Side-chain swaps in a minibinder against a GH26 domain-containing protein

The target was a GH26 domain-containing protein from Alphaproteobacteria.

Target sequence, possibly a single domain: MPIAAYRKMIDVCRASAPNITVMWSPLGDEGMEEYYPGDDYVDLVGVSVFGLQAWDQAKFGHDRTFDEIFGPRYERAASFGKPVVVAELGYVGKEDYVKMWENSVRQEKAEYPNLVGVSYFNYPEVYPWPEGFGMPDWRVKNQILK

Starting binder sequence: DIIDILKNFKNSYFMFIDFDEVYISFYKSDGGENPPPKGENTVVLIFPPDIDKEKVIKILNKIKKVFKNFGFFGFDDDIYDEVLEEIEKAFS

The two are predicted to dock like this:
Amino acid sequence: MPIAAYRKMIDVCRASAPNITVMWSPLGDEGMEEYYPGDDYVDLVGVSVFGLQAWDQAKFGHDRTFDEIFGPRYERAASFGKPVVVAELGYVGKEDYVKMWENSVRQEKAEYPNLVGVSYFNYPEVYPWPEGFGMPDWRVKNQILK
Amino acid sequence: DIIDILKNFKNSYFMFIDFDEVYISFYKSDGGENPPPKGENTVVLIFPPDIDKEKVIKILNKIKKVFKNFGFFGFDDDIYDEVLEEIEKAFS
Repeated sequence: MPIAAYRKMIDVCRASAPNITVMWSPLGDEGMEEYYPGDDYVDLVGVSVFGLQAWDQAKFGHDRTFDEIFGPRYERAASFGKPVVVAELGYVGKEDYVKMWENSVRQEKAEYPNLVGVSYFNYPEVYPWPEGFGMPDWRVKNQILK
Repeated sequence: DIIDILKNFKNSYFMFIDFDEVYISFYKSDGGENPPPKGENTVVLIFPPDIDKEKVIKILNKIKKVFKNFGFFGFDDDIYDEVLEEIEKAFS
């Protein structure tokens, strides 16, 4: 996506509604820095963090924590000097996994001074995860498996 | 002091602009809201609670022109009509 289209879109929106807040919300993956639209075009940086226990066990051999997934995404997002939001947060697994994530995200996180908030993605997954891991149900009422 | 960004946007309106899928979602936040799914190149516009619907629609029309001018032709009349319905719902 060209940064020029993003910038033009923000310019026309602010001309009509100067009091908007603009969140640039990449997923948080490596290489996101190449698409940063510029300081004048970003008020907040949003990232996405999803913990799927089955995926963690299959791909990493252990239950990953919130900090393990978010840490690298935070470092990239915070590098622009803007407040950081976890715009999409979800976690699915057995009770211990879900309780671990819940406890972690409710802790004050001094290691992330730019982090200003999290927002739960309280929906079923909309895109199948690779290799047959399916479409987890991120809704808080359904996040604990069995 | 950590500012709870979602509390600052209670009753605000969120417009999600997805440049990968070439679509827009619109909803009114209740301060703990669950935003729609987003792709890698999503921008979120957060409008104050006192924004009027006609101004949001005017902005949507300008965004449609930006998509057209930059060759994002996937944003067709059917998607535009869906976004208008979401805007109407959010202000109802």

All structures and outcomes here were computed from a structural model, so they are plausible predictions that no measurement has verified.

Asparagine in place of Lys38, with tyrosine in place of Val66, made a far poorer predicted binder than the starting sequence. In a binder loop, Lys38 had hydrogen-bonded to target Ser25 and Ser48; Asn38 kept the Ser48 bond but traded those with Ser25 for the Pro26 backbone. On the binder's second helix, Tyr66 touched target Val12 instead of Met9, which neighbouring Phe67 also lost. The ring may have been too bulky there, though neither swap was tested alone.

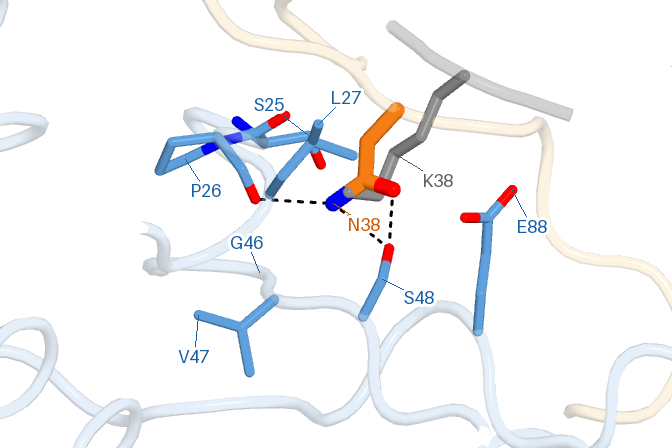
Asparagine in place of Lys38, with the old side chain gray, the new one orange, and target residues including Ser25, Pro26 and Ser48 blue. In every panel, a dashed line is a polar contact in that particular model; only those that persist from model to model count as bonds in the text.

Asparagine in place of Glu33, serine in place of Asn34 and histidine in place of Ile46 greatly reduced predicted binding. The binder loop gave up Asn34's packing against target Asn122, leaving only glancing contacts at positions 33 and 34. In the third strand, His46 kept the backbone pairing with target Thr21 but lost isoleucine's packing against it. Either loss could have mattered, and the starting design remained the parent sequence.

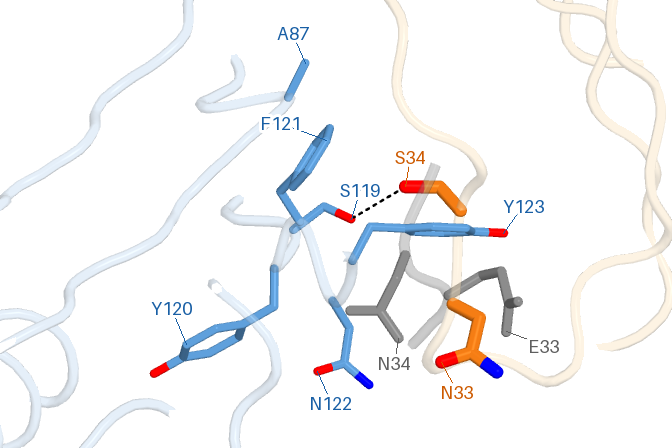
Serine in place of Asn34 and asparagine in place of Glu33, near target Ser119, Tyr120, Asn122 and Tyr123.

With leucine in place of both Pro35 and Lys38, predicted binding was improved, and this variant became the parent sequence. Pro35 had only grazed the target, whereas Leu35 rested against target Ala87 and Ser119 and hydrogen-bonded to Ser119 through its backbone. Replacing proline frees a backbone NH and relaxes the loop, which may have helped. Leu38 kept the packing and backbone bond with target Glu88, so lysine's bonds to target Ser25 and Ser48 appeared dispensable in this setting.

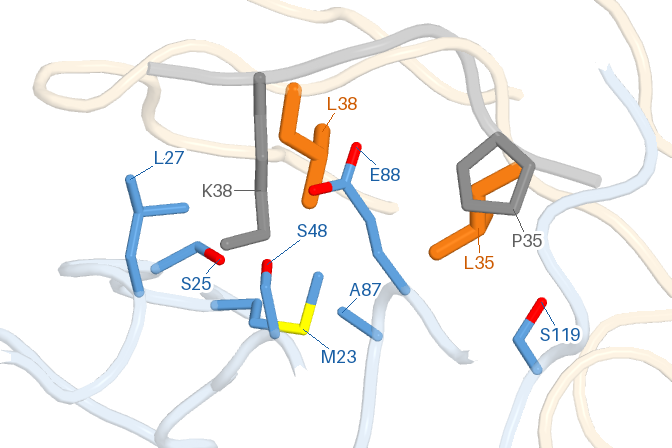
Leucine in place of Lys38 and Pro35, beside target Ser25, Ala87, Glu88 and Ser119.

A variant with glutamate in place of Ile2 and methionine in place of Val66 was inferior by the score and was dropped. Near the binder's N-terminus, Ile2 had lain against target Val118, while Glu2 merely brushed target Arg106. Met66 still met target Lys8 and Met9 but lost Val12. Both swaps gave up nonpolar contact, a plausible reason for the decline.

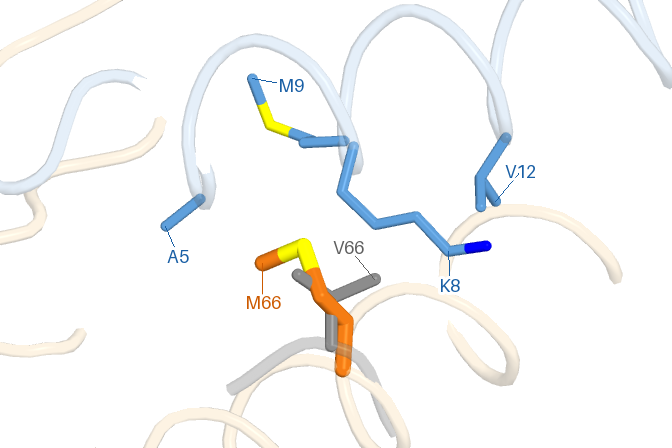
Methionine in place of Val66, with target Ala5, Lys8, Met9 and Val12.

Glutamine in place of Glu33 and isoleucine in place of Val43 left predicted binding essentially unchanged, so the parent sequence stood. Glu33 had made backbone hydrogen bonds to target Ser119 and Tyr120, but Gln33 found no lasting partner, and binder Leu35 lost its bond to Ser119. In the third strand, the larger Ile43 added target Met9 to the existing Tyr6 contact. The gain and losses may have cancelled.

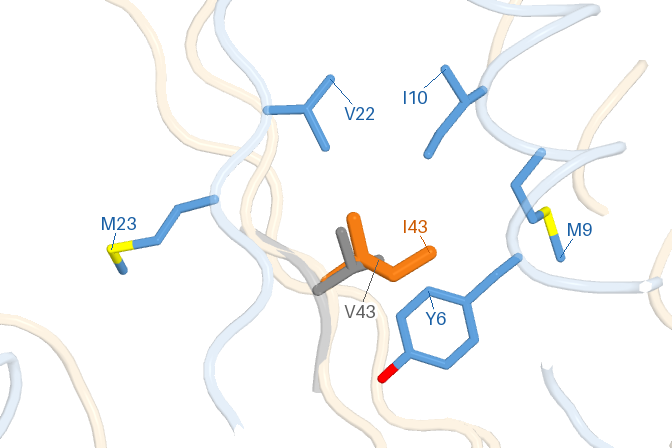
Isoleucine in place of Val43, near target Tyr6 and Met9.

Proline in place of Ile2, together with serine in place of Asn34, gave a better predicted binder, and both swaps were carried forward. Pro2 leaned on target Arg106 rather than Val118, whose backbone now paired with binder Ile5. Where Asn34 had packed against target Tyr120 and Asn122, Ser34 hydrogen-bonded to their backbones and touched Tyr123. A small hydroxyl seemed to suit this target loop. However, the same serine had made no such bonds alongside Asn33 and Pro35, so its value probably depended on its neighbours.

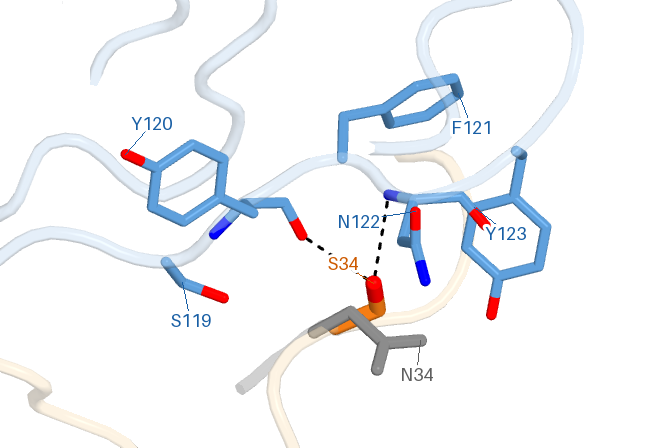
Serine in place of Asn34, beside target Tyr120, Asn122 and Tyr123.

Leucine in place of Asp4, valine in place of Ile51 and glutamine in place of Ile59 made the design much less likely to bind, by the model, and none was kept. The two loop positions went from faint contact to nothing persistent. On the second helix, Ile59 had sat against target Cys13 and Ser16, and Gln59 hydrogen-bonded to both. Meanwhile binder Phe47 and Lys55 lost their packing with target Ala17 and Ser16, respectively, and binder Ile3 lost its backbone pairing with target Val118. The new bonds may not have repaid the cost of stripping water from an amide.

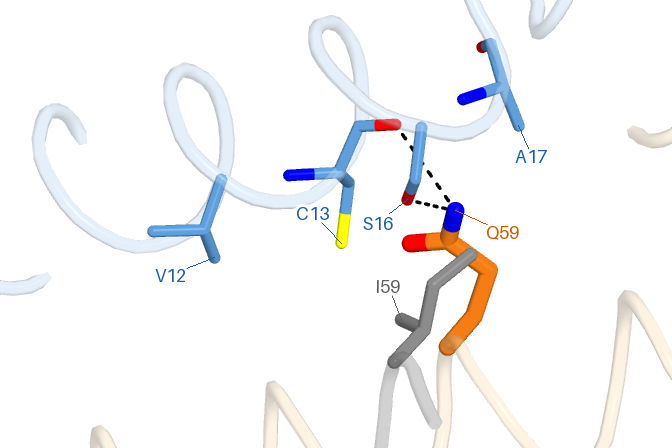
Glutamine in place of Ile59, with target Cys13, Ser16 and Ala17.

Asparagine in place of Pro37 and methionine in place of Val43 reduced predicted binding, leaving the parent sequence as it was. In the binder loop, Asn37 retained target Phe121 and exchanged Tyr123 for Val126. Met43 reached beyond target Tyr6 to Met9 and Ile10. These contacts did not explain the decline, though losing proline's rigidity or valine's preference for strands might have.

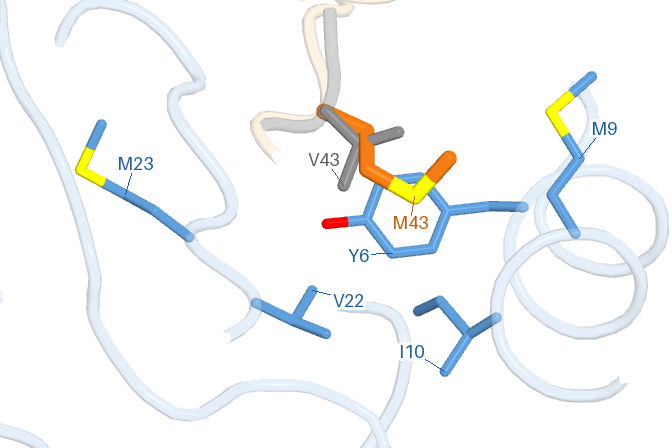
Methionine in place of Val43, near target Tyr6, Met9 and Ile10.

The variant carrying leucine in place of Ile5, leucine in place of Lys55 and valine in place of Ile63 was a poorer predicted binder and was set aside. Ile5, on the first helix, had fitted against target Val85, Val116, Gly117 and Val118 and paired with the Val118 backbone; Leu5 retained only Val85. On the second helix, Leu55 touched target Ser16 as lysine had, while the shorter Val63 kept target Met9 but lost Cys13. Shape and reach apparently mattered even among similar hydrophobic residues.

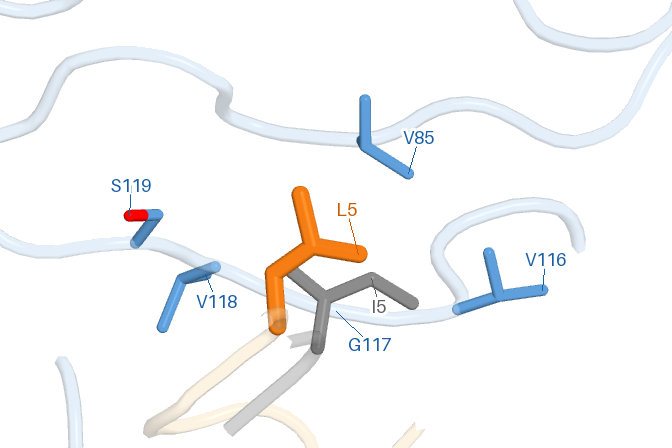
Leucine in place of Ile5, with target Val85, Val116, Gly117 and Val118.

Valine in place of Ile17, glutamine in place of Val44 and arginine in place of Lys62 proved superior by the score, giving a new parent sequence. Gln44 preserved valine's backbone pairing and packing with target Met23 and added a hydrogen bond to target Ser25. Val17, in the first strand, still touched target Met9, and Arg62, on the second helix, kept target Val12 but lost the bond to Ser16. Elsewhere, binder Phe9 gained contact with target Thr21 and Leu44. Glutamine's extra bond at no cost to its packing was an attractive explanation, but the swaps were not separated.

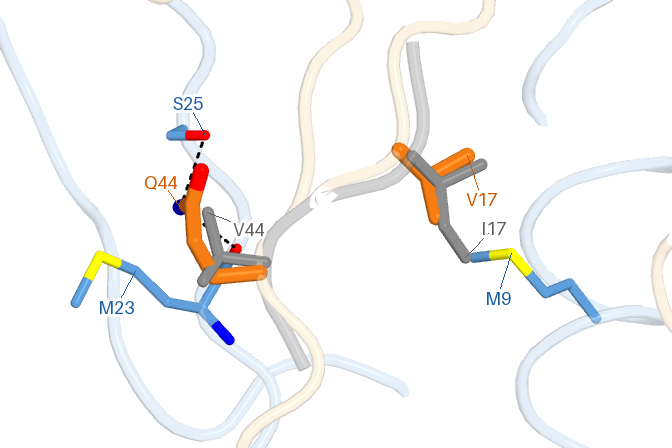
Glutamine in place of Val44 and valine in place of Ile17, with target Met9, Met23 and Ser25.

With asparagine in place of Ile5, glutamate in place of Asn69 and tyrosine in place of Phe72, the design was less likely to bind, by the model, and was not retained. Asn5 touched only target Gly117, losing Val85, Val116 and the backbone pairing with Val118. In a binder loop, Tyr72 only skimmed target Ala5, where phenylalanine had packed. Position 69, previously unengaged, gained a salt bridge to target Lys8, which seemingly could not offset the lost hydrophobic contacts.

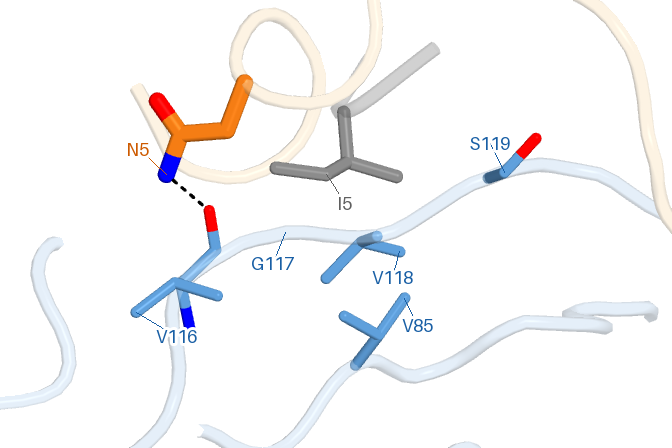
Asparagine in place of Ile5, near target Val85, Val116, Gly117 and Val118.

Serine in place of Ile46, leucine in place of Pro48 and valine in place of Phe70 produced a far poorer predicted binder, which was discarded. Like histidine earlier, Ser46 kept the backbone pairing with target Thr21 without packing against it, and binder Phe9 lost Thr21 as well. Leu48 had little of proline's contact with target Asn19, and Val70 held target Ala5 but lost Ala4 and Lys8. Binder Ile3 and Ile5 also came unpaired from target Val118, so the damage may have been spread over several sites.

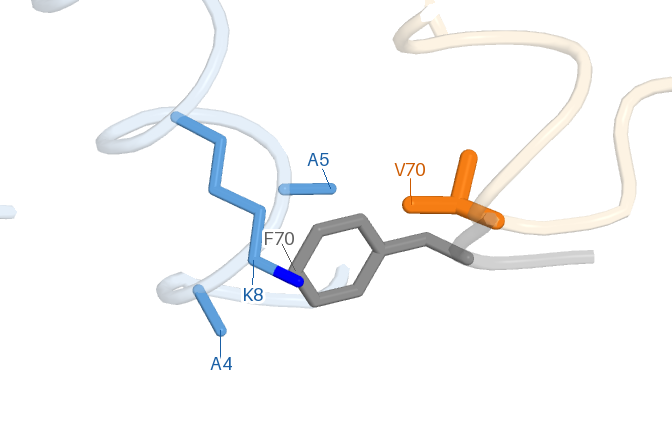
Valine in place of Phe70, with target Ala4, Ala5 and Lys8.

Lysine in place of both Pro37 and Arg62 reduced predicted binding, and the parent sequence stayed. Lys37 kept proline's contacts with target Phe121 and Val126, adding Tyr127 and a salt bridge to Glu125, while Lys62 recovered the bond to target Ser16. However, binder Thr42 lost hydrogen bonds to target Ser25, and binder Val66 lost target Val12. Those indirect losses may have outweighed the local gains.

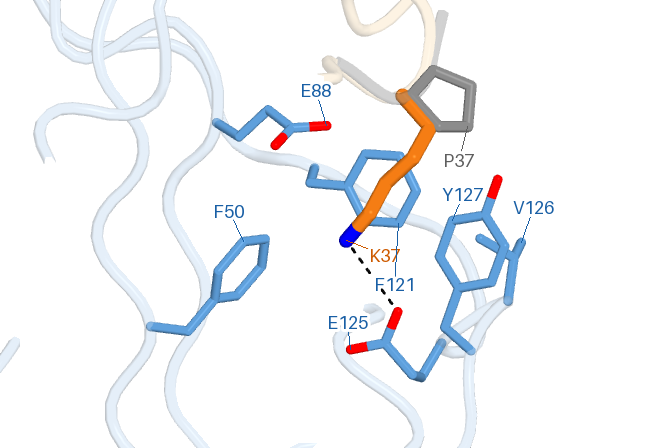
Lysine in place of Pro37, beside target Phe121, Glu125, Val126 and Tyr127.

Valine in place of Pro2, methionine in place of Phe19 and serine in place of Phe70 came out about level by the score and were not adopted. Val2 only brushed target Arg106 and Val118, where proline had packed, and Met19 reproduced phenylalanine's contacts with target Ala5, Tyr6 and Met9. Ser70 lost nearly all contact with the target helix, while binder Phe67 gained target Met9. Unless such gains masked a cost, the Phe70 ring was dispensable, which pointed toward positions 46 and 48 in the Val70 variant's steep decline.

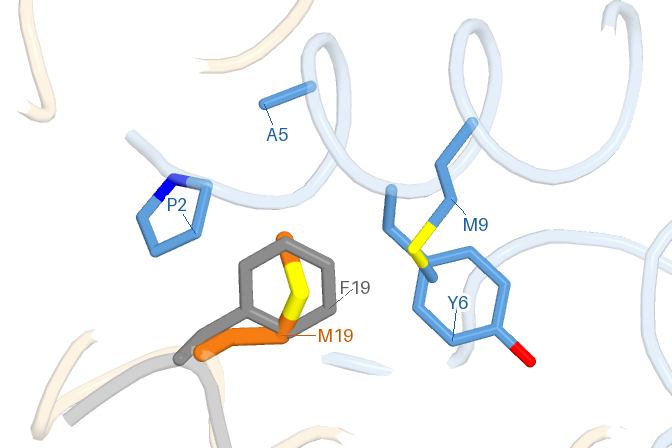
Methionine in place of Phe19, near target Ala5, Tyr6 and Met9.

Phenylalanine in place of Ser34 and aspartate in place of Glu40 yielded a poorer predicted binder, so neither was kept. Ser34 had hydrogen-bonded with target Tyr120, Asn122 and Tyr123, whereas Phe34 just grazed Ser119, probably because the ring was too large and had no hydroxyl to offer. The shorter Asp40, also in the loop, lost packing against target Leu27 while keeping a negative charge near target Asp29.

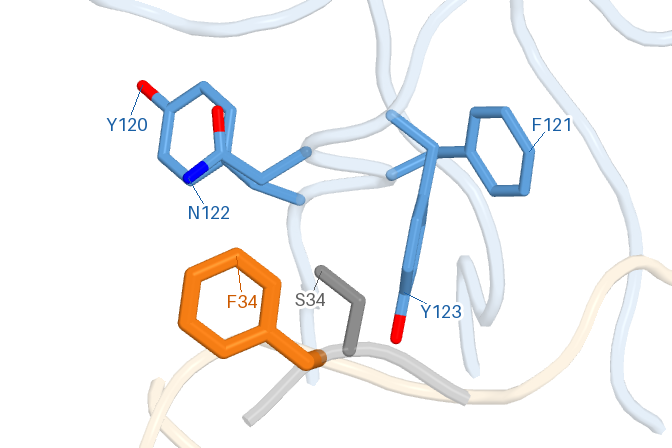
Phenylalanine in place of Ser34, with target Tyr120, Phe121, Asn122 and Tyr123.

With glutamate in place of Asp1 and lysine in place of Pro37, predicted binding was reduced and the parent sequence was retained. Asp1 had scarcely touched target Arg106, and Glu1 had no stable partner. Lys37 again reached target Glu125 and Tyr127, and binder Thr42 again lost bonds to target Ser25. The repetition suggested that Pro37 held the loop in a shape that supported the following strand.

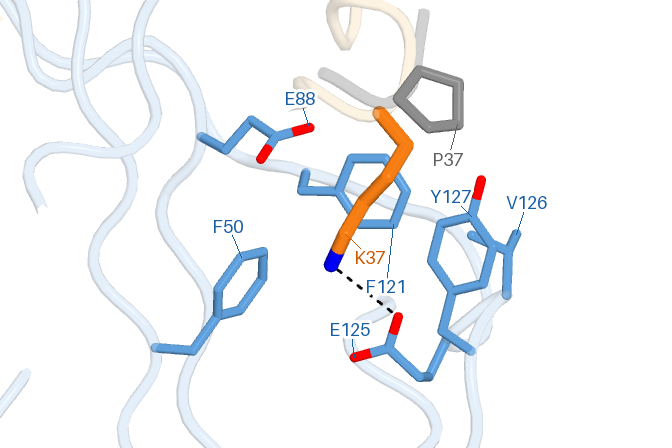
Lysine in place of Pro37, near target Phe121, Glu125, Val126 and Tyr127.

The best design overall carried Pro2, Val17, Ser34, Leu35, Leu38, Gln44 and Arg62. It was a far better predicted binder than the starting sequence, with a confidently modelled interface.

Final binder sequence: DPIDILKNFKNSYFMFVDFDEVYISFYKSDGGESLPPLGENTVQLIFPPDIDKEKVIKILNRIKKVFKNFGFFGFDDDIYDEVLEEIEKAFS

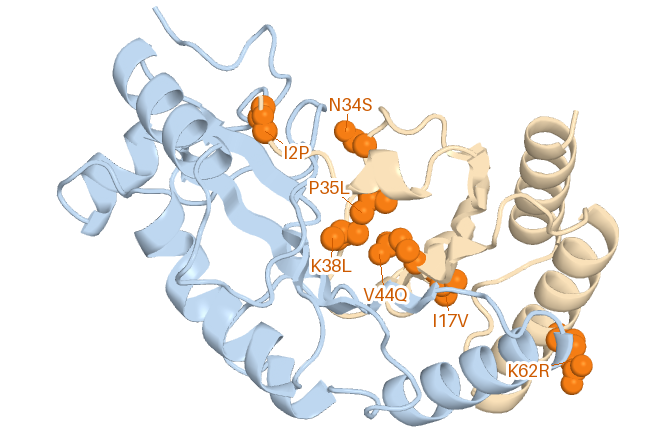
The whole final complex, with the target pale blue, the binder pale orange and side chains that differ from the start as orange spheres.

The predictions favored a binder strand whose residues 42, 44 and 46 paired with the backbones of target Ser25, Met23 and Thr21. Threonine at 42 and glutamine at 44 supplied side-chain hydrogen bonds, and isoleucine at 46 supplied packing. The target helix from Ala5 to Ser16 was best met by nonpolar side chains, including Val43, Ile59, Ile63 and Val66, with apparent latitude at binder positions 19 and 70. Binder Ile5 suited the patch around target Val85 and Val116. In the binder loop, the preferred combination was a small hydrogen-bonding serine at 34, leucines at 35 and 38, and proline at 37.

The model disfavored variants that put polar residues at binder positions 5, 46 or 59, enlarged Ser34 or Val66, or replaced Pro37, although each of those swaps came with others. New salt bridges did not improve predicted binding when existing packing or backbone hydrogen bonds were lost along the way.